A phenylalanine on a loop marks this site on UPF0102 protein A0U89_06760 from Acetobacteraceae, alongside other nonpolar side chains and an arginine-rich strand. All structures and binding changes described here are computed predictions, not measurements.

Target sequence: MSYRTGLAAEERAASLLVQEGWEILARRVRTPFGELDLIAANNEMLLMVEVKRRATLVDAAFSVSRRQAERLLAATDFILQTKPDWQREDTRFDILILDAELRVRRVKDALRLM

Starting minibinder, 64 residues: MDEEALRLATAYAAGRYPDLSPDDHAFIGSVLVMIAENVPPDPDLTPEEQFEKFMEKYGKNIEL

Co-folded model of the target and the binder:
Amino acid sequence: MSYRTGLAAEERAASLLVQEGWEILARRVRTPFGELDLIAANNEMLLMVEVKRRATLVDAAFSVSRRQAERLLAATDFILQTKPDWQREDTRFDILILDAELRVRRVKDALRLM
Amino acid sequence: MDEEALRLATAYAAGRYPDLSPDDHAFIGSVLVMIAENVPPDPDLTPEEQFEKFMEKYGKNIEL
């Protein structure tokens, strides 16, 4: 059940990134520190993406806990250490929020806010 | 989530960006609360001044 709806949200997020010129390098990437939802890149930037689903965009209770942020940072570091050919000049982490109708809002460079 | 903080942040967004939808006000409000939970607020600022400071610094990070 959450697998099916999570897949639809992840597919929508991936399609949006491709439309924006990103290459999708990997999806649902397991690391010792957890799973990263999407990894994308362009010539200058490696982009890590967390996809969060809400019933509506008005449901404003989304948050990234400090523990989740620490886990995502550790997973990102693991990727950079084990996949050196994915490195770019810059690395960024974005959060994409999708509602049930797959409307999208984005928090760019979200780990810098934490 | 601090419900009072969310209510205040959402109201700030509504006043600041009256042409955006209520969904967008709530989204902006939730981002401002997330920032406030992780970035120490300046004790010398009112809540409105703090949210304005956050929007000045982090507003480019919010994409609607």

The binder's second helix initially lays Phe27, Ser30, Val31 and Met34 against target Phe62. Near its C terminus, the binder makes backbone hydrogen bonds with target Arg106 and Lys108. Every substitution below is in the binder, and each design is built on and compared with the best design so far.

Met34Asn/Asn38Phe/Val39Asn/Asn61Gln is expected to enhance affinity and is carried forward. Asn34, Asn39 and Gln61 add hydrogen bonds to the target backbone at Val64, Leu113 and Asp109, respectively, while Phe38 spreads over target Val64, Ser65 and Arg66. Amides plausibly suit the exposed backbone of these loops, though no single substitution can take the credit.

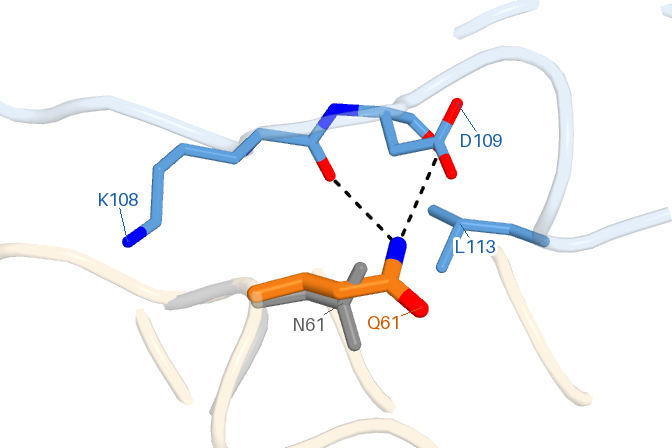
Asn61Gln beside target Lys108, Asp109 and Leu113, with the old side chain gray, the new one orange and target residues blue. Only one of the repeated predictions is pictured each time, with dashes for its possible hydrogen bonds; the text counts only contacts that most of the models share.

For Asp23Phe/Leu32Phe the predicted effect is positive, and both are kept. Asp23 only grazed the target, whereas Phe23, on the second helix, rests against target Arg54, Leu57, Ala61, Asp99 and Arg105. A ring can cover both nonpolar residues and arginine stems. Position 32 makes no lasting contact, but an indirect contribution remains possible.

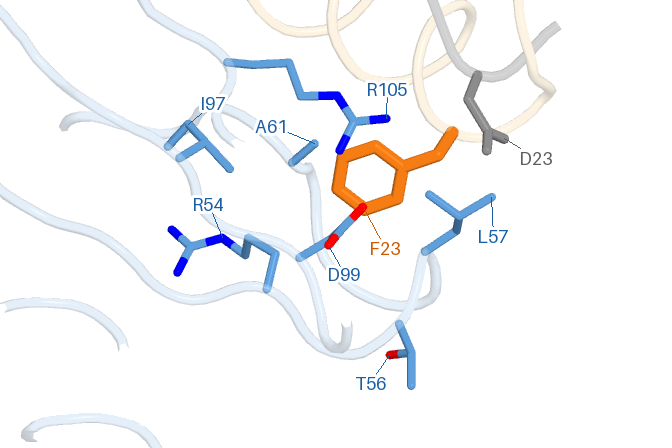
Asp23Phe among target Arg54, Leu57, Ala61, Asp99 and Arg105.

Thr10Val/Glu63Asp leaves predicted affinity about the same and is not adopted. Position 10, on the first helix, stays off the target. In the binder's tail, the shorter Asp63 keeps the backbone hydrogen bond and salt bridge to target Arg106, but trades the salt bridge with Lys108 for packing.

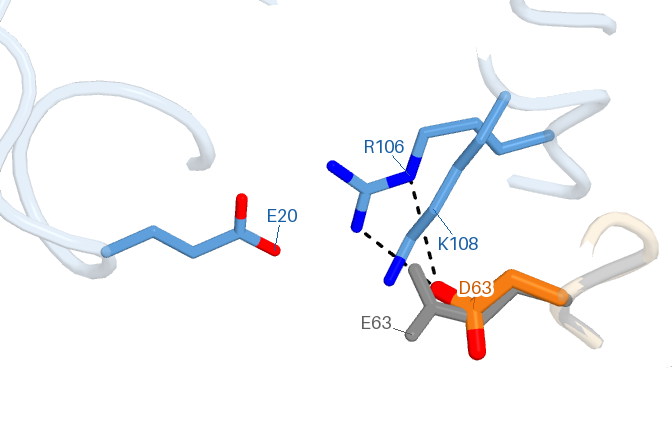
Glu63Asp near target Glu20, Arg106 and Lys108.

With Phe23Asp/Phe32Leu/Asn39Ala/Gln61Asn, the design is far less likely to bind, by the model. Asp23 gives up the ring's broad packing, and Ala39 has no amide to bond with the backbone of target Leu113. Asn61 preserves the bonds to target Lys108, so the other losses seem the likelier causes.

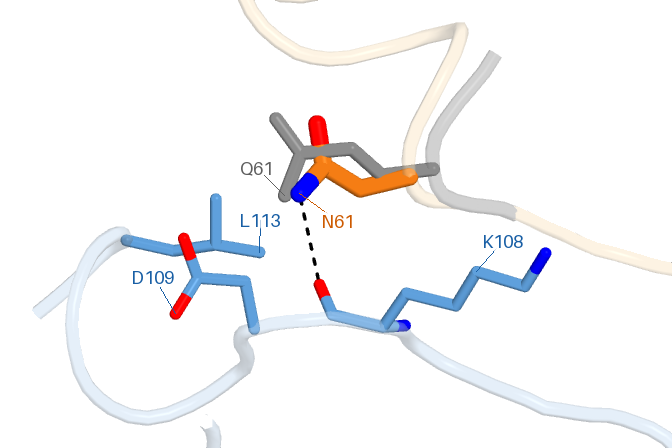
Gln61Asn beside target Lys108, Asp109 and Leu113.

Phe23Glu/Asn34Asp/Gln61Asn is expected to reduce affinity sharply. Glu23 gains a salt bridge to target Arg103, but loses the aromatic packing and brings negative charge close to target Asp99. Asp34 bonds to the target backbone at Ser63 instead of Val64. The new ion pair apparently cannot offset the other changes.

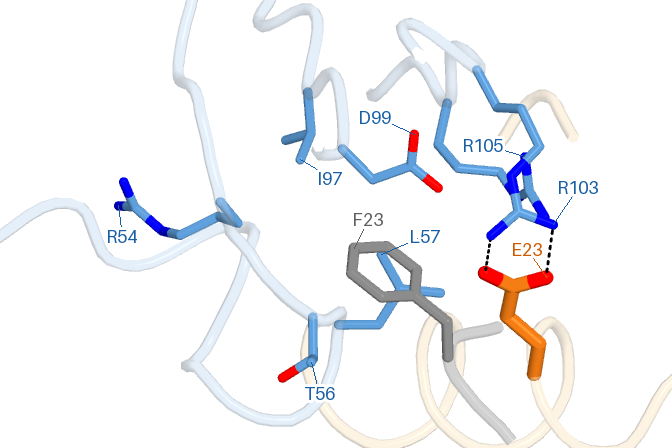
Phe23Glu among target Leu57, Asp99, Arg103 and Arg105.

The predicted effect of Ile28Val/Glu63Asp is roughly neutral, so the best design so far stands. Neither side chain at position 28 engages the target. Asp63 again holds target Arg106, suggesting that either acid serves here.

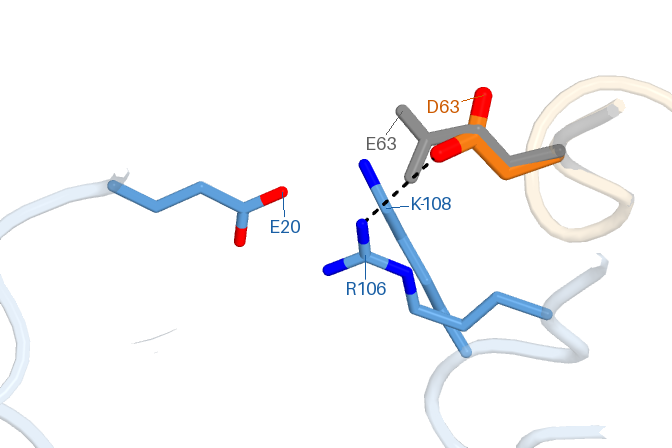
Glu63Asp with target Glu20, Arg106 and Lys108.

Thr10Val/Lys53Arg/Glu63Asp is more likely to bind, by the model, and becomes the best design so far. Val10 now meets target Asp59, and binder Phe23, Phe27 and Ser30 add packing with target Ile97, Arg106 and Ala60, respectively. Only Lys53Arg separates this from the neutral Thr10Val/Glu63Asp design, so it appears to tip the balance. Yet Arg53, on the third helix, has no stable partner on the target, and its contacts do not explain the gain.

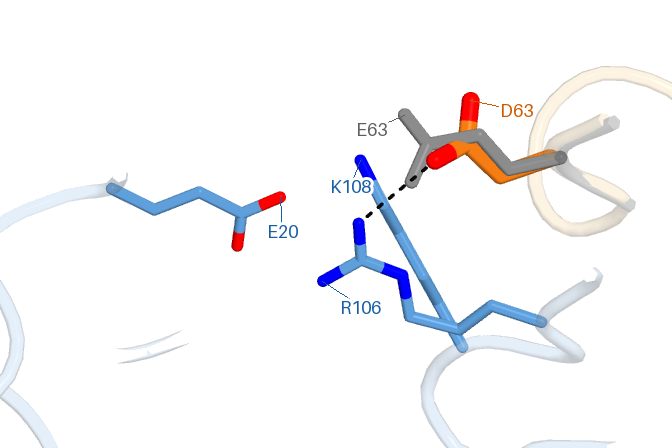
Glu63Asp alongside target Glu20, Arg106 and Lys108.

Asp24Asn/Asn34Gln/Glu37Asn/Phe38Ile has a strongly negative predicted effect. Neutral Asn24 replaces salt bridges to target Arg103 and Arg105 with a hydrogen bond to Arg105. Asn37 lets go of target Arg66, and the smaller Ile38 retains target Met114 but not Arg66 or Ala69. Gln34 still bonds to target Val64, so lost charge pairing and packing probably matter more.

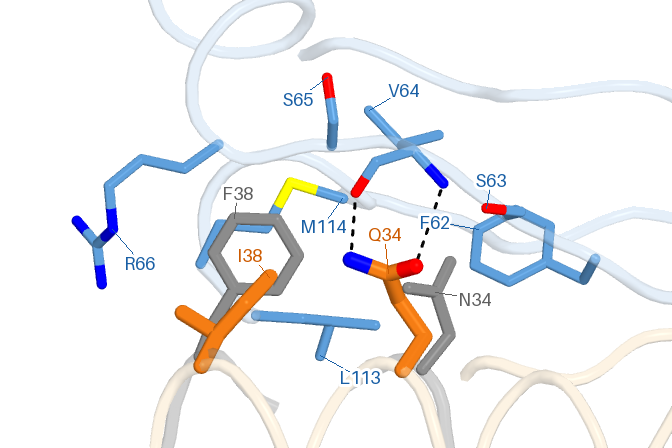
Asn34Gln and Phe38Ile near target Phe62, Val64, Arg66 and Met114.

Leu6Ile/Phe23Tyr/Asp24Val/Phe27Gly is much less likely to bind, by the model, and cannot be placed reliably on the target. Glycine removes the ring that lay against target Phe62, Ile97 and Val107, and valine removes the acid that paired with the target's arginines. Glycine may also loosen the helix, but these reasons are inferred from the earlier structure.

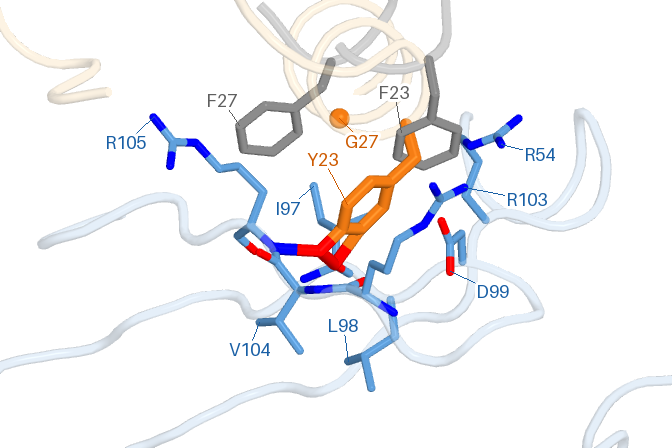
Phe23Tyr and Phe27Gly with target Arg54, Ile97, Asp99 and Arg105.

Phe23Asp/Ile35Ala is expected to reduce affinity. Asp23 merely brushes target Val58 and Arg105, while Ala35 keeps target Leu113 but falls short of Met114. Both substitutions strip nonpolar surface from the second helix, and either could be responsible.

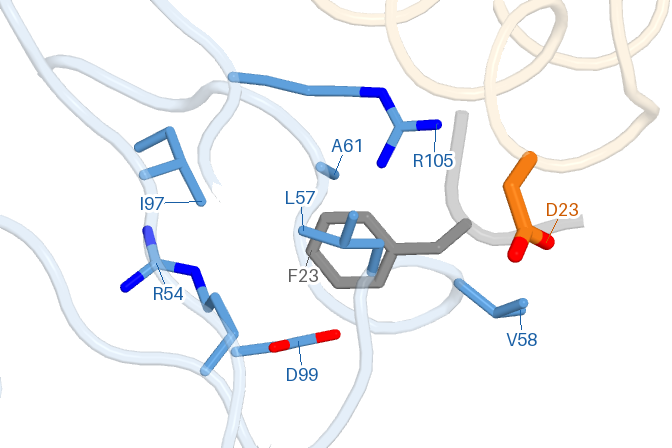
Phe23Asp among target Leu57, Val58, Asp99 and Arg105.

For Leu6Phe/Val31Thr/Tyr58Phe/Leu64Phe, the predicted effect is large and negative. Phe6 loses leucine's contact with target Asp59 and Ala60. Thr31 brings a hydroxyl into the nonpolar patch around target Phe62 and no longer reaches Val107. Contacts at binder positions 58 and 64 change little, which points tentatively to positions 6 and 31.

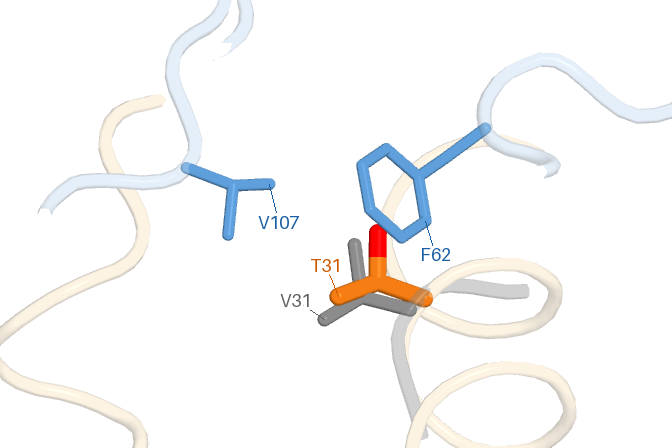
Val31Thr beside target Phe62 and Val107.

Phe27Tyr/Ile35Leu/Asp63Lys is expected to reduce affinity greatly. No dependable bound arrangement emerges, so the new contacts are unknown. Tyrosine would add a hydroxyl near target Phe62 and Ile97, and lysine would face the like charges of target Arg106 and Lys108. Both are plausible penalties, and the altered branching at position 35 may contribute.

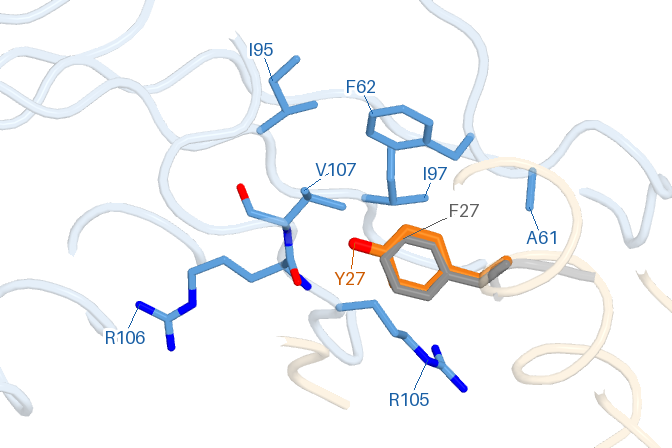
Phe27Tyr, overlaid on the earlier design's pose, among target Phe62, Ile97, Arg105 and Val107.

Leu6Lys/Gln61Glu makes binding far less likely, by the model. Lys6 leaves target Asp59 and Ala60. Glu61 finds a salt bridge with target Arg112, but its side chain cannot donate the amide's hydrogen bond to the Lys108 backbone. Binder Phe23 also loses part of its packing, so the cost may extend beyond the substituted positions.

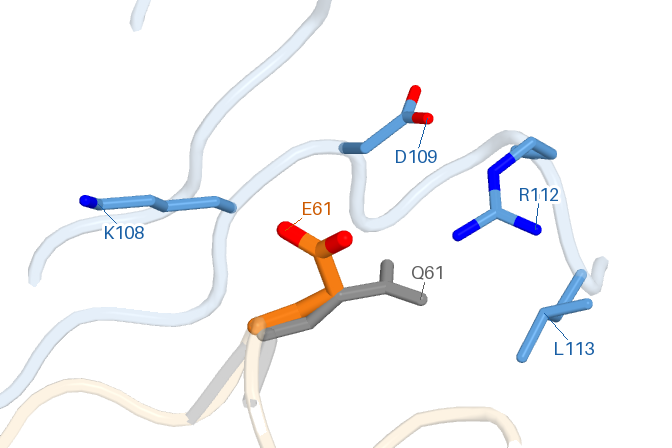
Gln61Glu near target Lys108, Asp109, Arg112 and Leu113.

The predicted effect of Ala26Leu/Asp63Phe is strongly negative. Phe63 keeps the backbone pairing with target Arg106 but cannot form the salt bridge. Leu26 contacts target Val58 and Ala61 instead of Asp59, while binder Phe23 loses target Arg54, Ala61 and Ile97. The larger side chain may crowd that ring, a helical turn away.

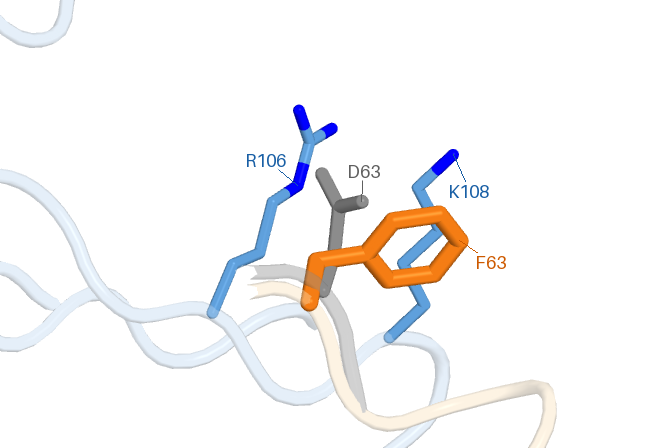
Asp63Phe beside target Arg106 and Lys108.

Ala26Met/Phe38Trp/Asn39Trp/Gln61Phe is expected to reduce affinity substantially. Trp39 and Phe61 forfeit side-chain hydrogen bonds to the target backbone at Leu113 and Lys108, and Trp38 exchanges target Ala69 for Ser65. Met26 takes over target Leu57 and Ala61 from binder Phe23, again suggesting crowding. Added bulk seems a poor replacement for these specific contacts.

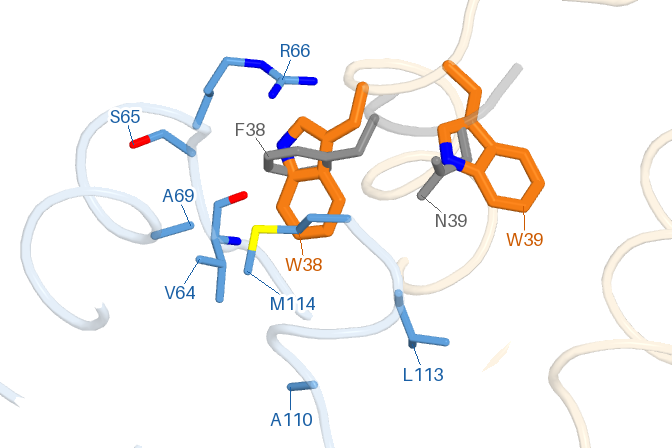
Phe38Trp and Asn39Trp near target Ser65, Arg66, Leu113 and Met114.

With Ala11Glu/Phe23Asp/Gln61Asn/Asp63Glu, the design is less likely to bind, by the model. Of the ring's former partners, Asp23 retains only target Leu57. Glu11 stays clear of the target, Asn61 keeps its hydrogen bonds, and Glu63 moves the salt bridge to target Lys108 while approaching target Glu20. Lost packing at position 23 is the most plausible cause, though it is not isolated.

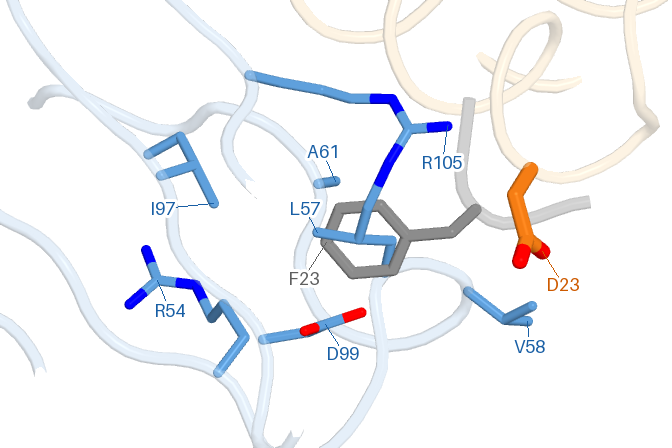
Phe23Asp with target Arg54, Leu57, Ile97 and Arg105.

Phe23Trp/Leu64Asp has a severely negative predicted effect, and the binder's placement becomes uncertain. Tryptophan may be too large for the space between target Leu57 and Arg105. Binder Leu64 only skimmed the target's strand, but an effect of its new charge cannot be excluded.

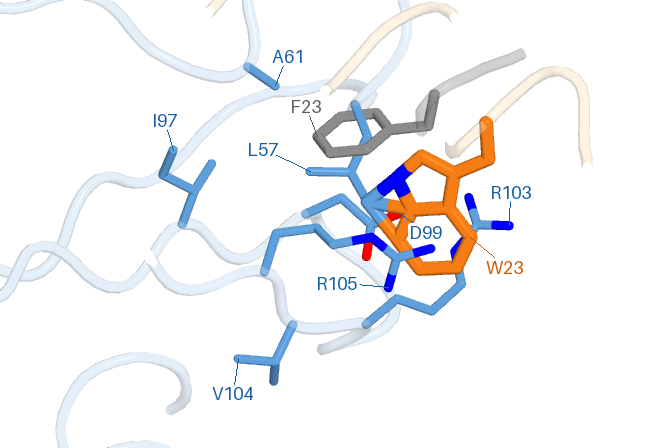
Phe23Trp among target Leu57, Ile97, Asp99 and Arg105.

The best design overall combines Met34Asn/Asn38Phe/Val39Asn/Asn61Gln, Asp23Phe/Leu32Phe and Thr10Val/Lys53Arg/Glu63Asp. Its interface is confidently predicted, and by the model it is far more likely to bind than the start.

Final sequence: MDEEALRLAVAYAAGRYPDLSPFDHAFIGSVFVNIAEFNPPDPDLTPEEQFERFMEKYGKQIDL

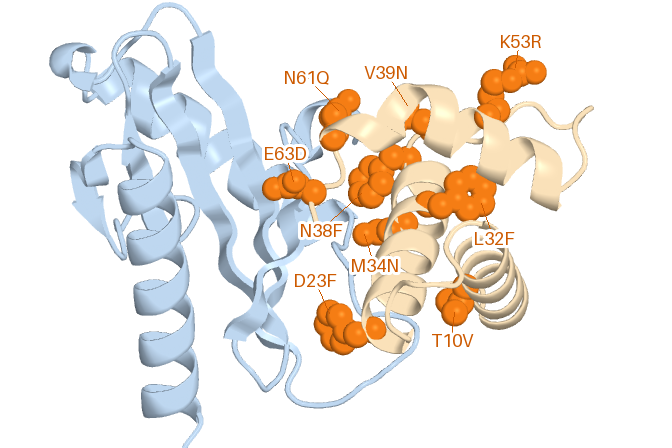
The final complex, with the target pale blue, the binder pale orange and side chains that differ from the start as orange spheres.

The predictions favor a binder helix that covers target Phe62 and its neighbors with well-fitted nonpolar side chains: phenylalanine at 23, 27 and 38, valine at 31 and isoleucine at 35, supported by Leu6 from the first helix. Around this core, they favor amides at binder positions 34, 39 and 61 to hydrogen-bond with the target's loop backbone, and acids at 24 and 63 to pair with its strand arginines. Because substitutions come in groups, these individual preferences are inferences. On that basis, the changes to avoid are an acid or a larger ring at 23, bulk at 26, hydroxyls at 27 or 31, and loss of the surrounding amides and acids.